# Fitting a minibinder to a YopX domain protein

A methionine on a short helix of the target, a YopX protein domain-containing protein from Bdelloidea, sits ringed by side chains from the second and third helices of a 64-residue minibinder.

Target sequence, possibly one domain of the protein: MHRILFPQEARCLYDWNGQTISKCALDKLQVGCIVRCIIRNESSEQVIWEALYFEILKIKDGTFWGKTLDIYRLGEDVIGLPTNTIFTFRKNHIAEIPIMWQPSYIRKNLSKYLVQ

Starting binder: MTSEELFEIFKKKIKELKEKGEVTEEKVFDLYKKFAKITNKYLKGPEAENLIRKVEKELAKLLQ

Structure prediction before any mutation:
Amino acid sequence: MHRILFPQEARCLYDWNGQTISKCALDKLQVGCIVRCIIRNESSEQVIWEALYFEILKIKDGTFWGKTLDIYRLGEDVIGLPTNTIFTFRKNHIAEIPIMWQPSYIRKNLSKYLVQ
Amino acid sequence: MTSEELFEIFKKKIKELKEKGEVTEEKVFDLYKKFAKITNKYLKGPEAENLIRKVEKELAKLLQ
């Protein structure tokens, strides 16, 4: 069973240094945007996690539907999660908005709202 | 190889692209793909993750 962690959970448990994301940047997210969320495989005997890339497919009532992408994966198949797997998550699950991977028509607009 | 050594190699590759006038979106994404494989070859876990995030930040500057 896979679970999306809150960024603060990932920081406390795994020393994940997440991006500081402004409310404005989160409010600008739309279908087609790329975000990262931290996934833990809770079915494994080993506690394993990975920060995965998601393409936002749908947004409704504060909930995002995102599909996993194969942009960067750790060298081993650590969490056993295929590409194109659908998850639901909310703004406070989002750990990073990776500018490089946004569609070009979005990239410039989002970059001015990201801290760093 | 260490994360620091790998990042210096990456920066040299960026410099080479700039000197050749070959900074295109295609070349930037190709460089990312190559370096992601190299990162996974030498590093694991958080160290690999941290390096690839630094690489992404540098490459994003080229796409602006």

Structures and binding effects here are computed, with an interface score standing in for experiment. Each trial makes replacements in the baseline, the best binder so far.

## Trial 1: Histidine in place of Glu49

Glu49, on binder helix 3, rests against target Trp16 and forms a salt bridge with Arg36. Histidine is expected to enhance affinity and joins the baseline. It hydrogen-bonds to target Arg36, Glu50 and the Ala51 backbone, and touches Tyr72 and Leu74. A compact polar ring probably suits this mixed surface.

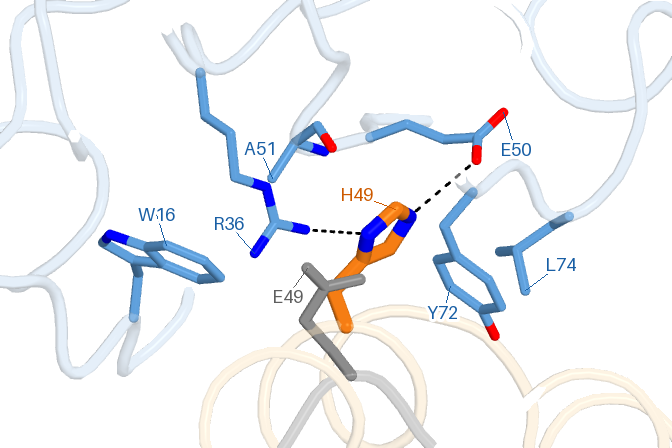
Histidine (orange) in place of Glu49 (gray), with target residues in blue, including Arg36, Glu50 and Ala51. Dashes in these pictures mark polar contacts in a single prediction; the text goes by what most predictions agree on, which may be fewer bonds.

## Trial 2: Histidine in place of Asn40, alanine in place of Leu59

Asn40, on helix 2, hydrogen-bonds to target Tyr72 and the Arg73 backbone; Leu59, on helix 3, touches the target methionine, Met100. The pair is far inferior by the score, and no reliable complex emerges. Lost hydrogen bonds or lost packing could be responsible.

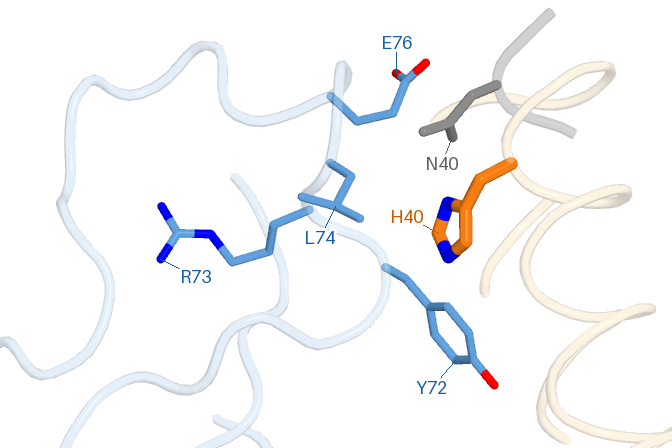
Histidine in place of Asn40, with target Tyr72, Arg73 and Leu74.

## Trial 3: Alanine in place of Tyr32

Tyr32, on helix 2, lies against target Met100 and Trp101. Alanine is expected to hurt. It reaches only Trp101, and binder Asn40 loses its hold on target Tyr72, suggesting that the ring both covers the methionine and steadies its helix on the target.

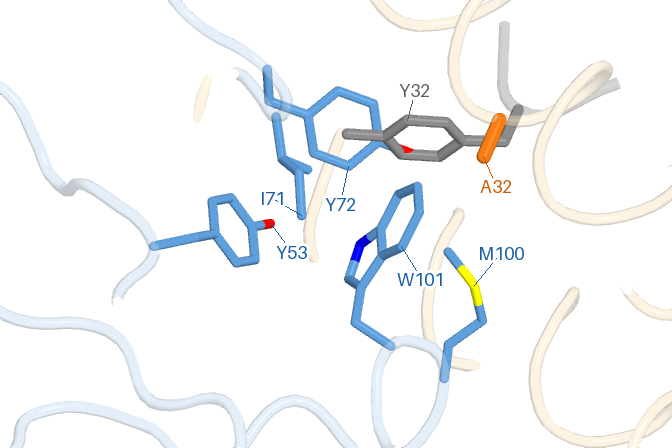
Alanine in place of Tyr32, with target Tyr72, Met100 and Trp101.

## Trial 4: Aspartate in place of Glu25, arginine in place of Lys33

On helix 2, Glu25 pairs with target Arg107, while Lys33 has no consistent partner. This design is superior by the score, so both replacements are carried forward. Asp25 keeps the salt bridge and Arg33 finds no lasting contact, leaving the gain unexplained and attributable to neither alone.

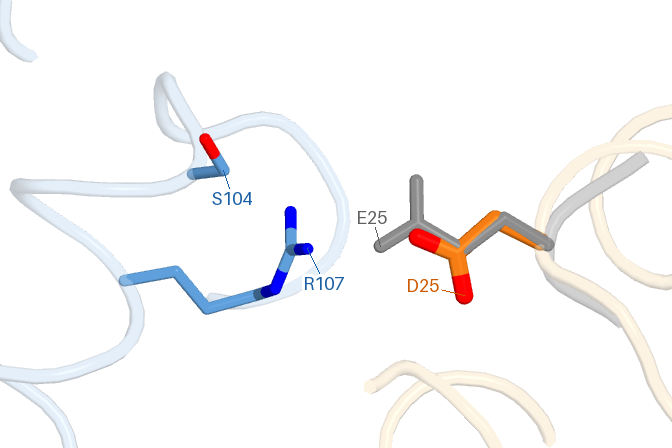
Aspartate in place of Glu25, with target Ser104 and Arg107.

## Trial 5: Leucine in place of Ala48, phenylalanine in place of Glu56

On helix 3, Ala48 grazes target Tyr72 and Leu74; Glu56 hydrogen-bonds to Tyr53 and Trp101 and touches Met100. The replacements are expected to reduce affinity sharply. The binder docks differently, with Leu48 disengaged and Phe56 against target Ile106, Asn109, Leu110 and Tyr113. Losing glutamate's hydrogen bonds may release the original arrangement, though leucine could contribute.

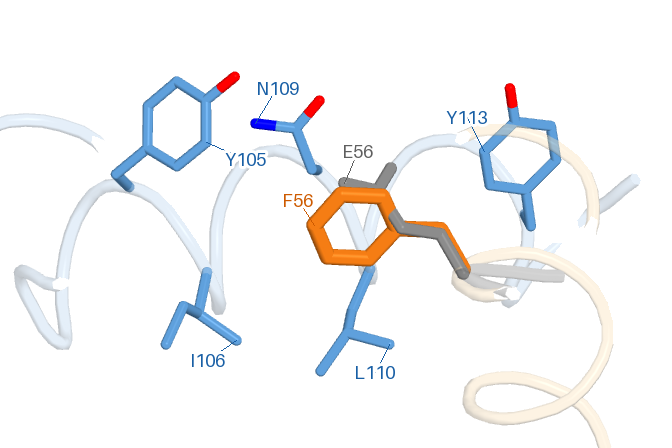
Phenylalanine in place of Glu56, with target Ile106, Leu110 and Tyr113, the old binder overlaid on the new pose.

## Trial 6: Leucine in place of Ile9, arginine in place of Tyr32

Ile9, on helix 1, makes no persistent target contact, whereas Tyr32 covers target Met100 and Trp101. Together the replacements are expected to hurt badly. The binder's placement becomes uncertain, and this trial cannot separate their effects.

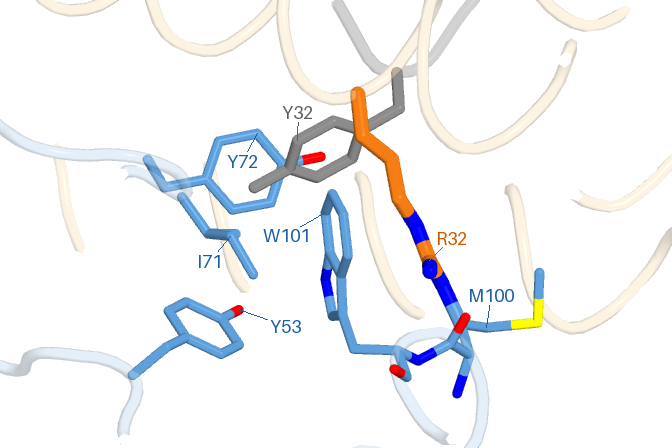
Arginine in place of Tyr32, with target Tyr72, Met100 and Trp101.

## Trial 7: Arginine in place of Tyr32

Now only the ring against target Met100 and Trp101 changes. The result is far inferior by the score, again without a dependable complex. Arginine alone therefore suffices for the damage, probably by bringing charge onto a nonpolar patch.

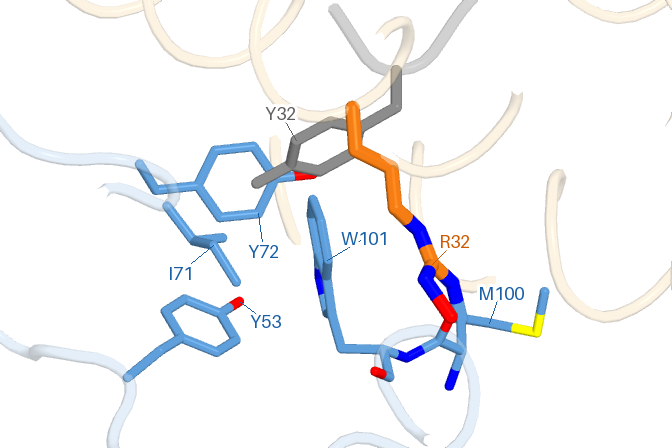
Arginine in place of Tyr32, with target Ile71, Met100 and Trp101.

## Trial 8: Aspartate in place of Glu56, phenylalanine in place of Leu63

Glu56 bridges target Tyr53 and Trp101; Leu63, in the binder's tail, leans on target Met100 and Arg107. This combination is expected to reduce affinity greatly, and its docking is unresolved. Aspartate may be too short, phenylalanine too bulky, or both.

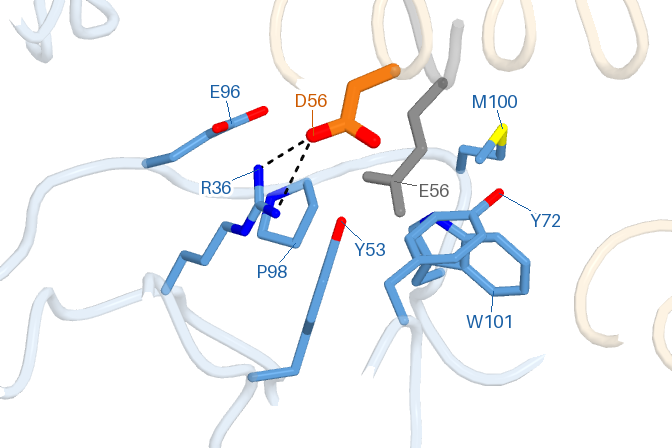
Aspartate in place of Glu56, with target Tyr53, Met100 and Trp101.

## Trial 9: Tryptophan in place of His49

His49 hydrogen-bonds to target Arg36 and Glu50. By the score, tryptophan is far inferior. It lies against target Trp16, Trp49 and Ala51 but makes neither bond, so extra aromatic surface apparently cannot substitute for histidine's polar fit.

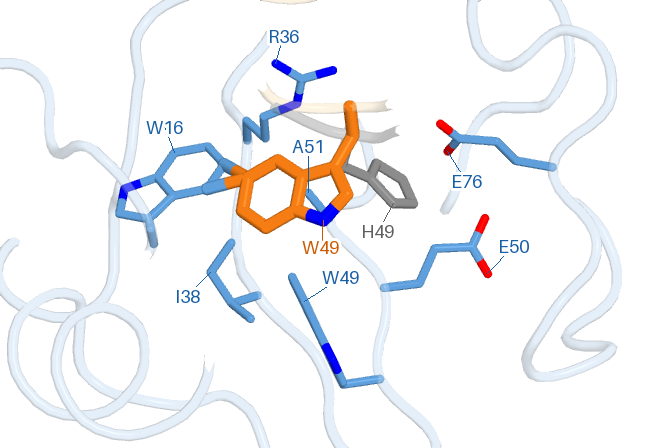
Tryptophan in place of His49, with target Trp16, Arg36, Trp49 and Ala51.

## Trial 10: Valine in place of Leu63

Leu63 sits against target Met100 and Arg107. Valine is expected to hurt considerably. Both contacts survive, while binder His49 gains target Trp16 and loses its bond to Arg36. Shorter reach may matter, but the contacts hardly explain so large a drop.

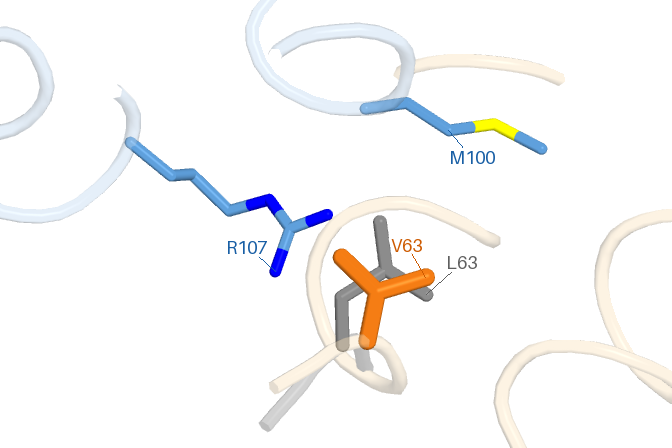
Valine in place of Leu63, with target Met100 and Arg107.

## Trial 11: Arginine in place of Glu56

Glu56 bonds to target Tyr53 and Trp101, close to the similarly charged Glu96. Reversing its charge is expected to reduce affinity severely, and no convincing arrangement appears. Arginine cannot accept those hydrogen bonds, which probably outweighs any relief of repulsion.

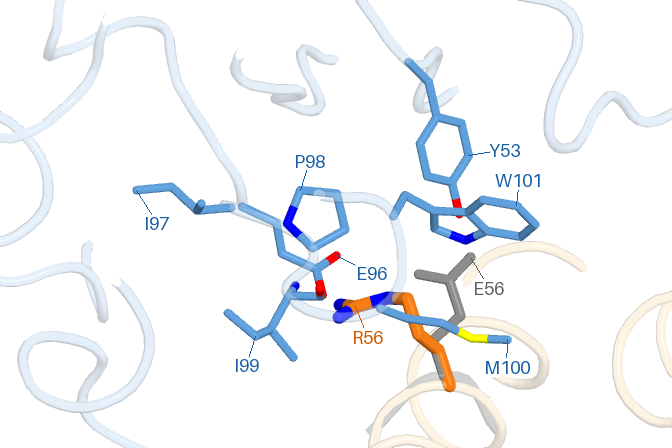
Arginine in place of Glu56, overlaid on the earlier pose, with target Tyr53, Glu96 and Trp101.

## Trial 12: Leucine in place of Pro46

Pro46, early in helix 3, touches target Tyr14 in the baseline. Leucine is expected to help and is kept. It settles against target Asp15, Trp16 and Trp49, plausibly burying more tryptophan surface. Binder His49 also gains target Trp16, while giving up its bond to Glu50.

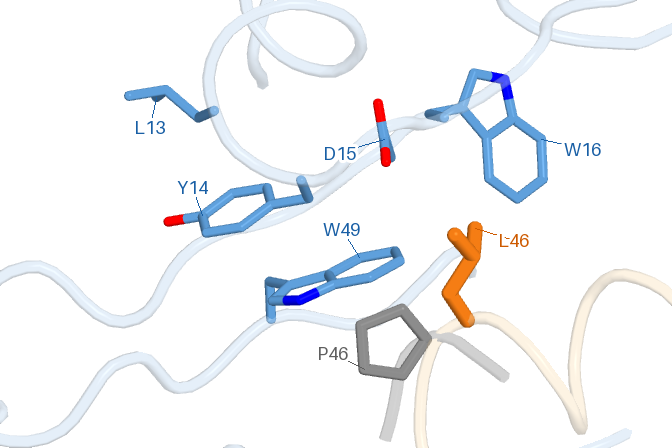
Leucine in place of Pro46, with target Tyr14, Asp15, Trp16 and Trp49.

## Trial 13: Tyrosine in place of Phe29

Phe29, on helix 2, presses against target Met100 and Trp101. Tyrosine is about level by the score, so phenylalanine stays. The packing persists, and a new hydrogen bond to the Met100 backbone perhaps only repays the cost of taking the hydroxyl out of water.

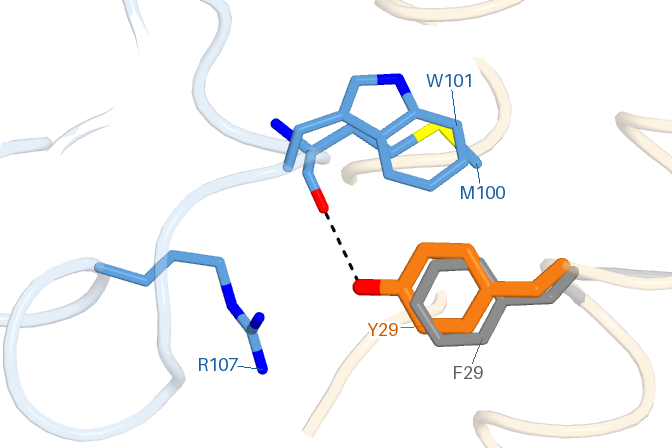
Tyrosine in place of Phe29, with target Met100, Trp101 and Arg107.

## Trial 14: Phenylalanine in place of Leu46

Leu46 contacts target Asp15, Trp16 and Trp49. Phenylalanine is expected to hurt greatly. It retains those partners and adds Tyr14, so the contacts give no explanation; the rigid ring may fit awkwardly.

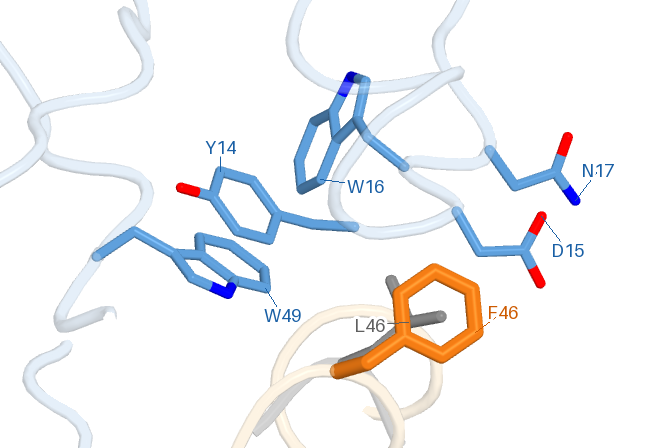
Phenylalanine in place of Leu46, with target Tyr14, Trp16 and Trp49.

## Trial 15: Alanine in place of Leu46

Here the leucine against target Asp15 and both tryptophans shrinks to a methyl group. The design is inferior by the score. Alanine still touches the tryptophans but loses Asp15, and presumably buries less surface.

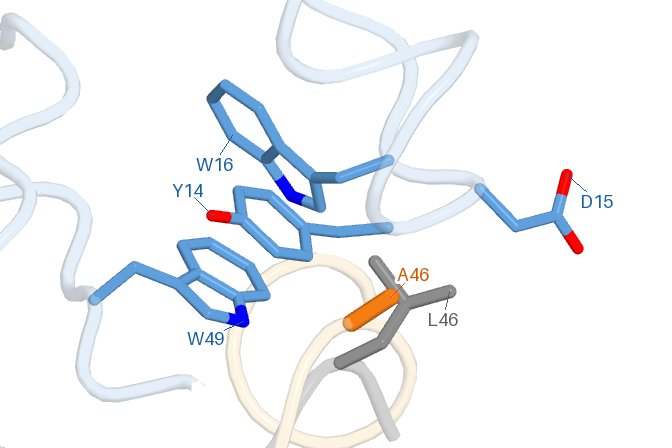
Alanine in place of Leu46, with target Asp15, Trp16 and Trp49.

## Trial 16: Histidine in place of Leu46

A polar ring takes leucine's position beside target Asp15, Trp16 and Trp49. It is expected to reduce affinity. Of those contacts only Trp49 remains, consistent with this spot preferring a nonpolar side chain.

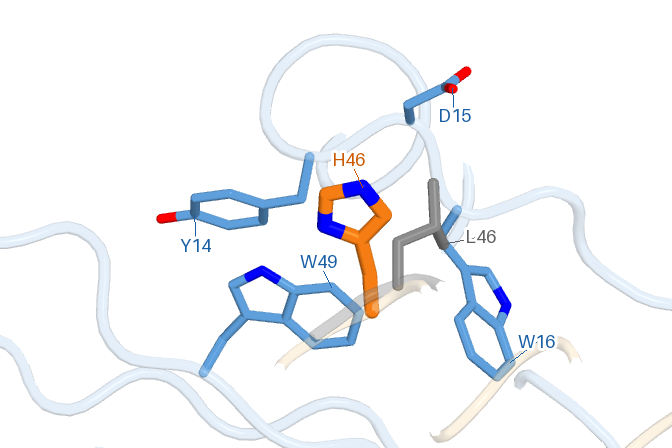
Histidine in place of Leu46, with target Asp15, Trp16 and Trp49.

## Trial 17: Asparagine in place of Leu63

The tail leucine on target Met100 and Arg107 becomes an amide of similar size. The score rates this far inferior, and the binder cannot be placed reliably. Taken with valine, this suggests the position needs both reach and nonpolar character.

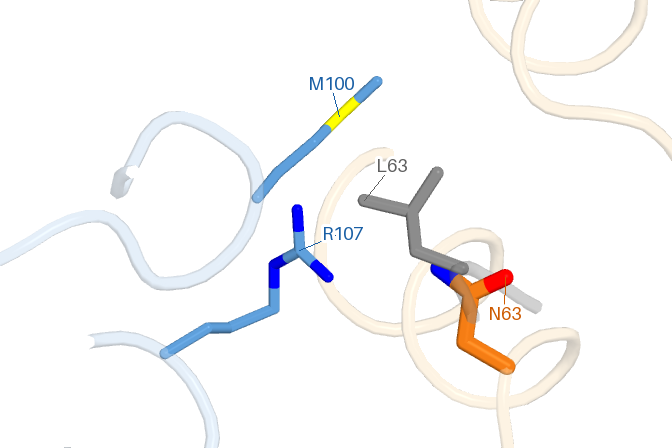
Asparagine in place of Leu63, overlaid on the earlier pose, with target Met100 and Arg107.

## The resulting design

The best design comes from trial 12: MTSEELFEIFKKKIKELKEKGEVTDEKVFDLYRKFAKITNKYLKGLEAHNLIRKVEKELAKLLQ

It carries Asp25, Arg33, Leu46 and His49, is far superior to the start by the score, and has a confidently predicted interface. Asp25's salt bridge is no longer among its steady contacts.

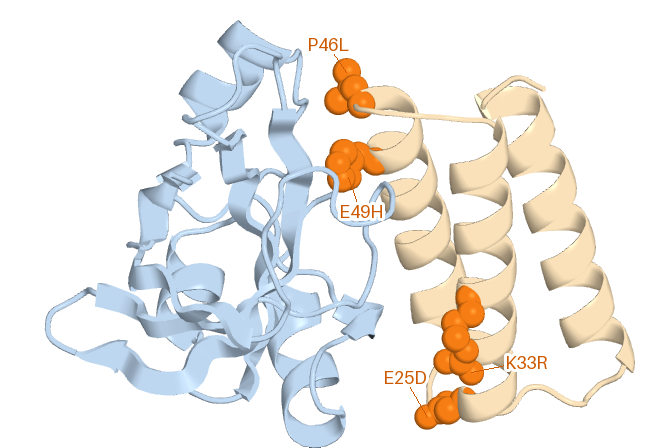
The final complex, target pale blue and binder pale orange, with side chains that differ from the start as orange spheres.

## What this target wants

The predictions favor nonpolar cover over target Met100 and Trp101: phenylalanine or tyrosine at binder position 29, tyrosine at 32 and leucine at 63. Beside them, they favor glutamate at 56, bonding to target Tyr53 and Trp101 despite nearby Glu96. At the other end, they favor histidine at 49 for target Arg36 and the Ala51 backbone, and a medium aliphatic side chain at 46 against target Trp16 and Trp49. Binder Asn40 and Leu59 seem worth keeping, though they are tested only together.

The predictions disfavor arginine at 32 or 56, alanine at 32, valine or asparagine at 63, tryptophan at 49, and trading Leu46 for something tiny, polar or aromatic.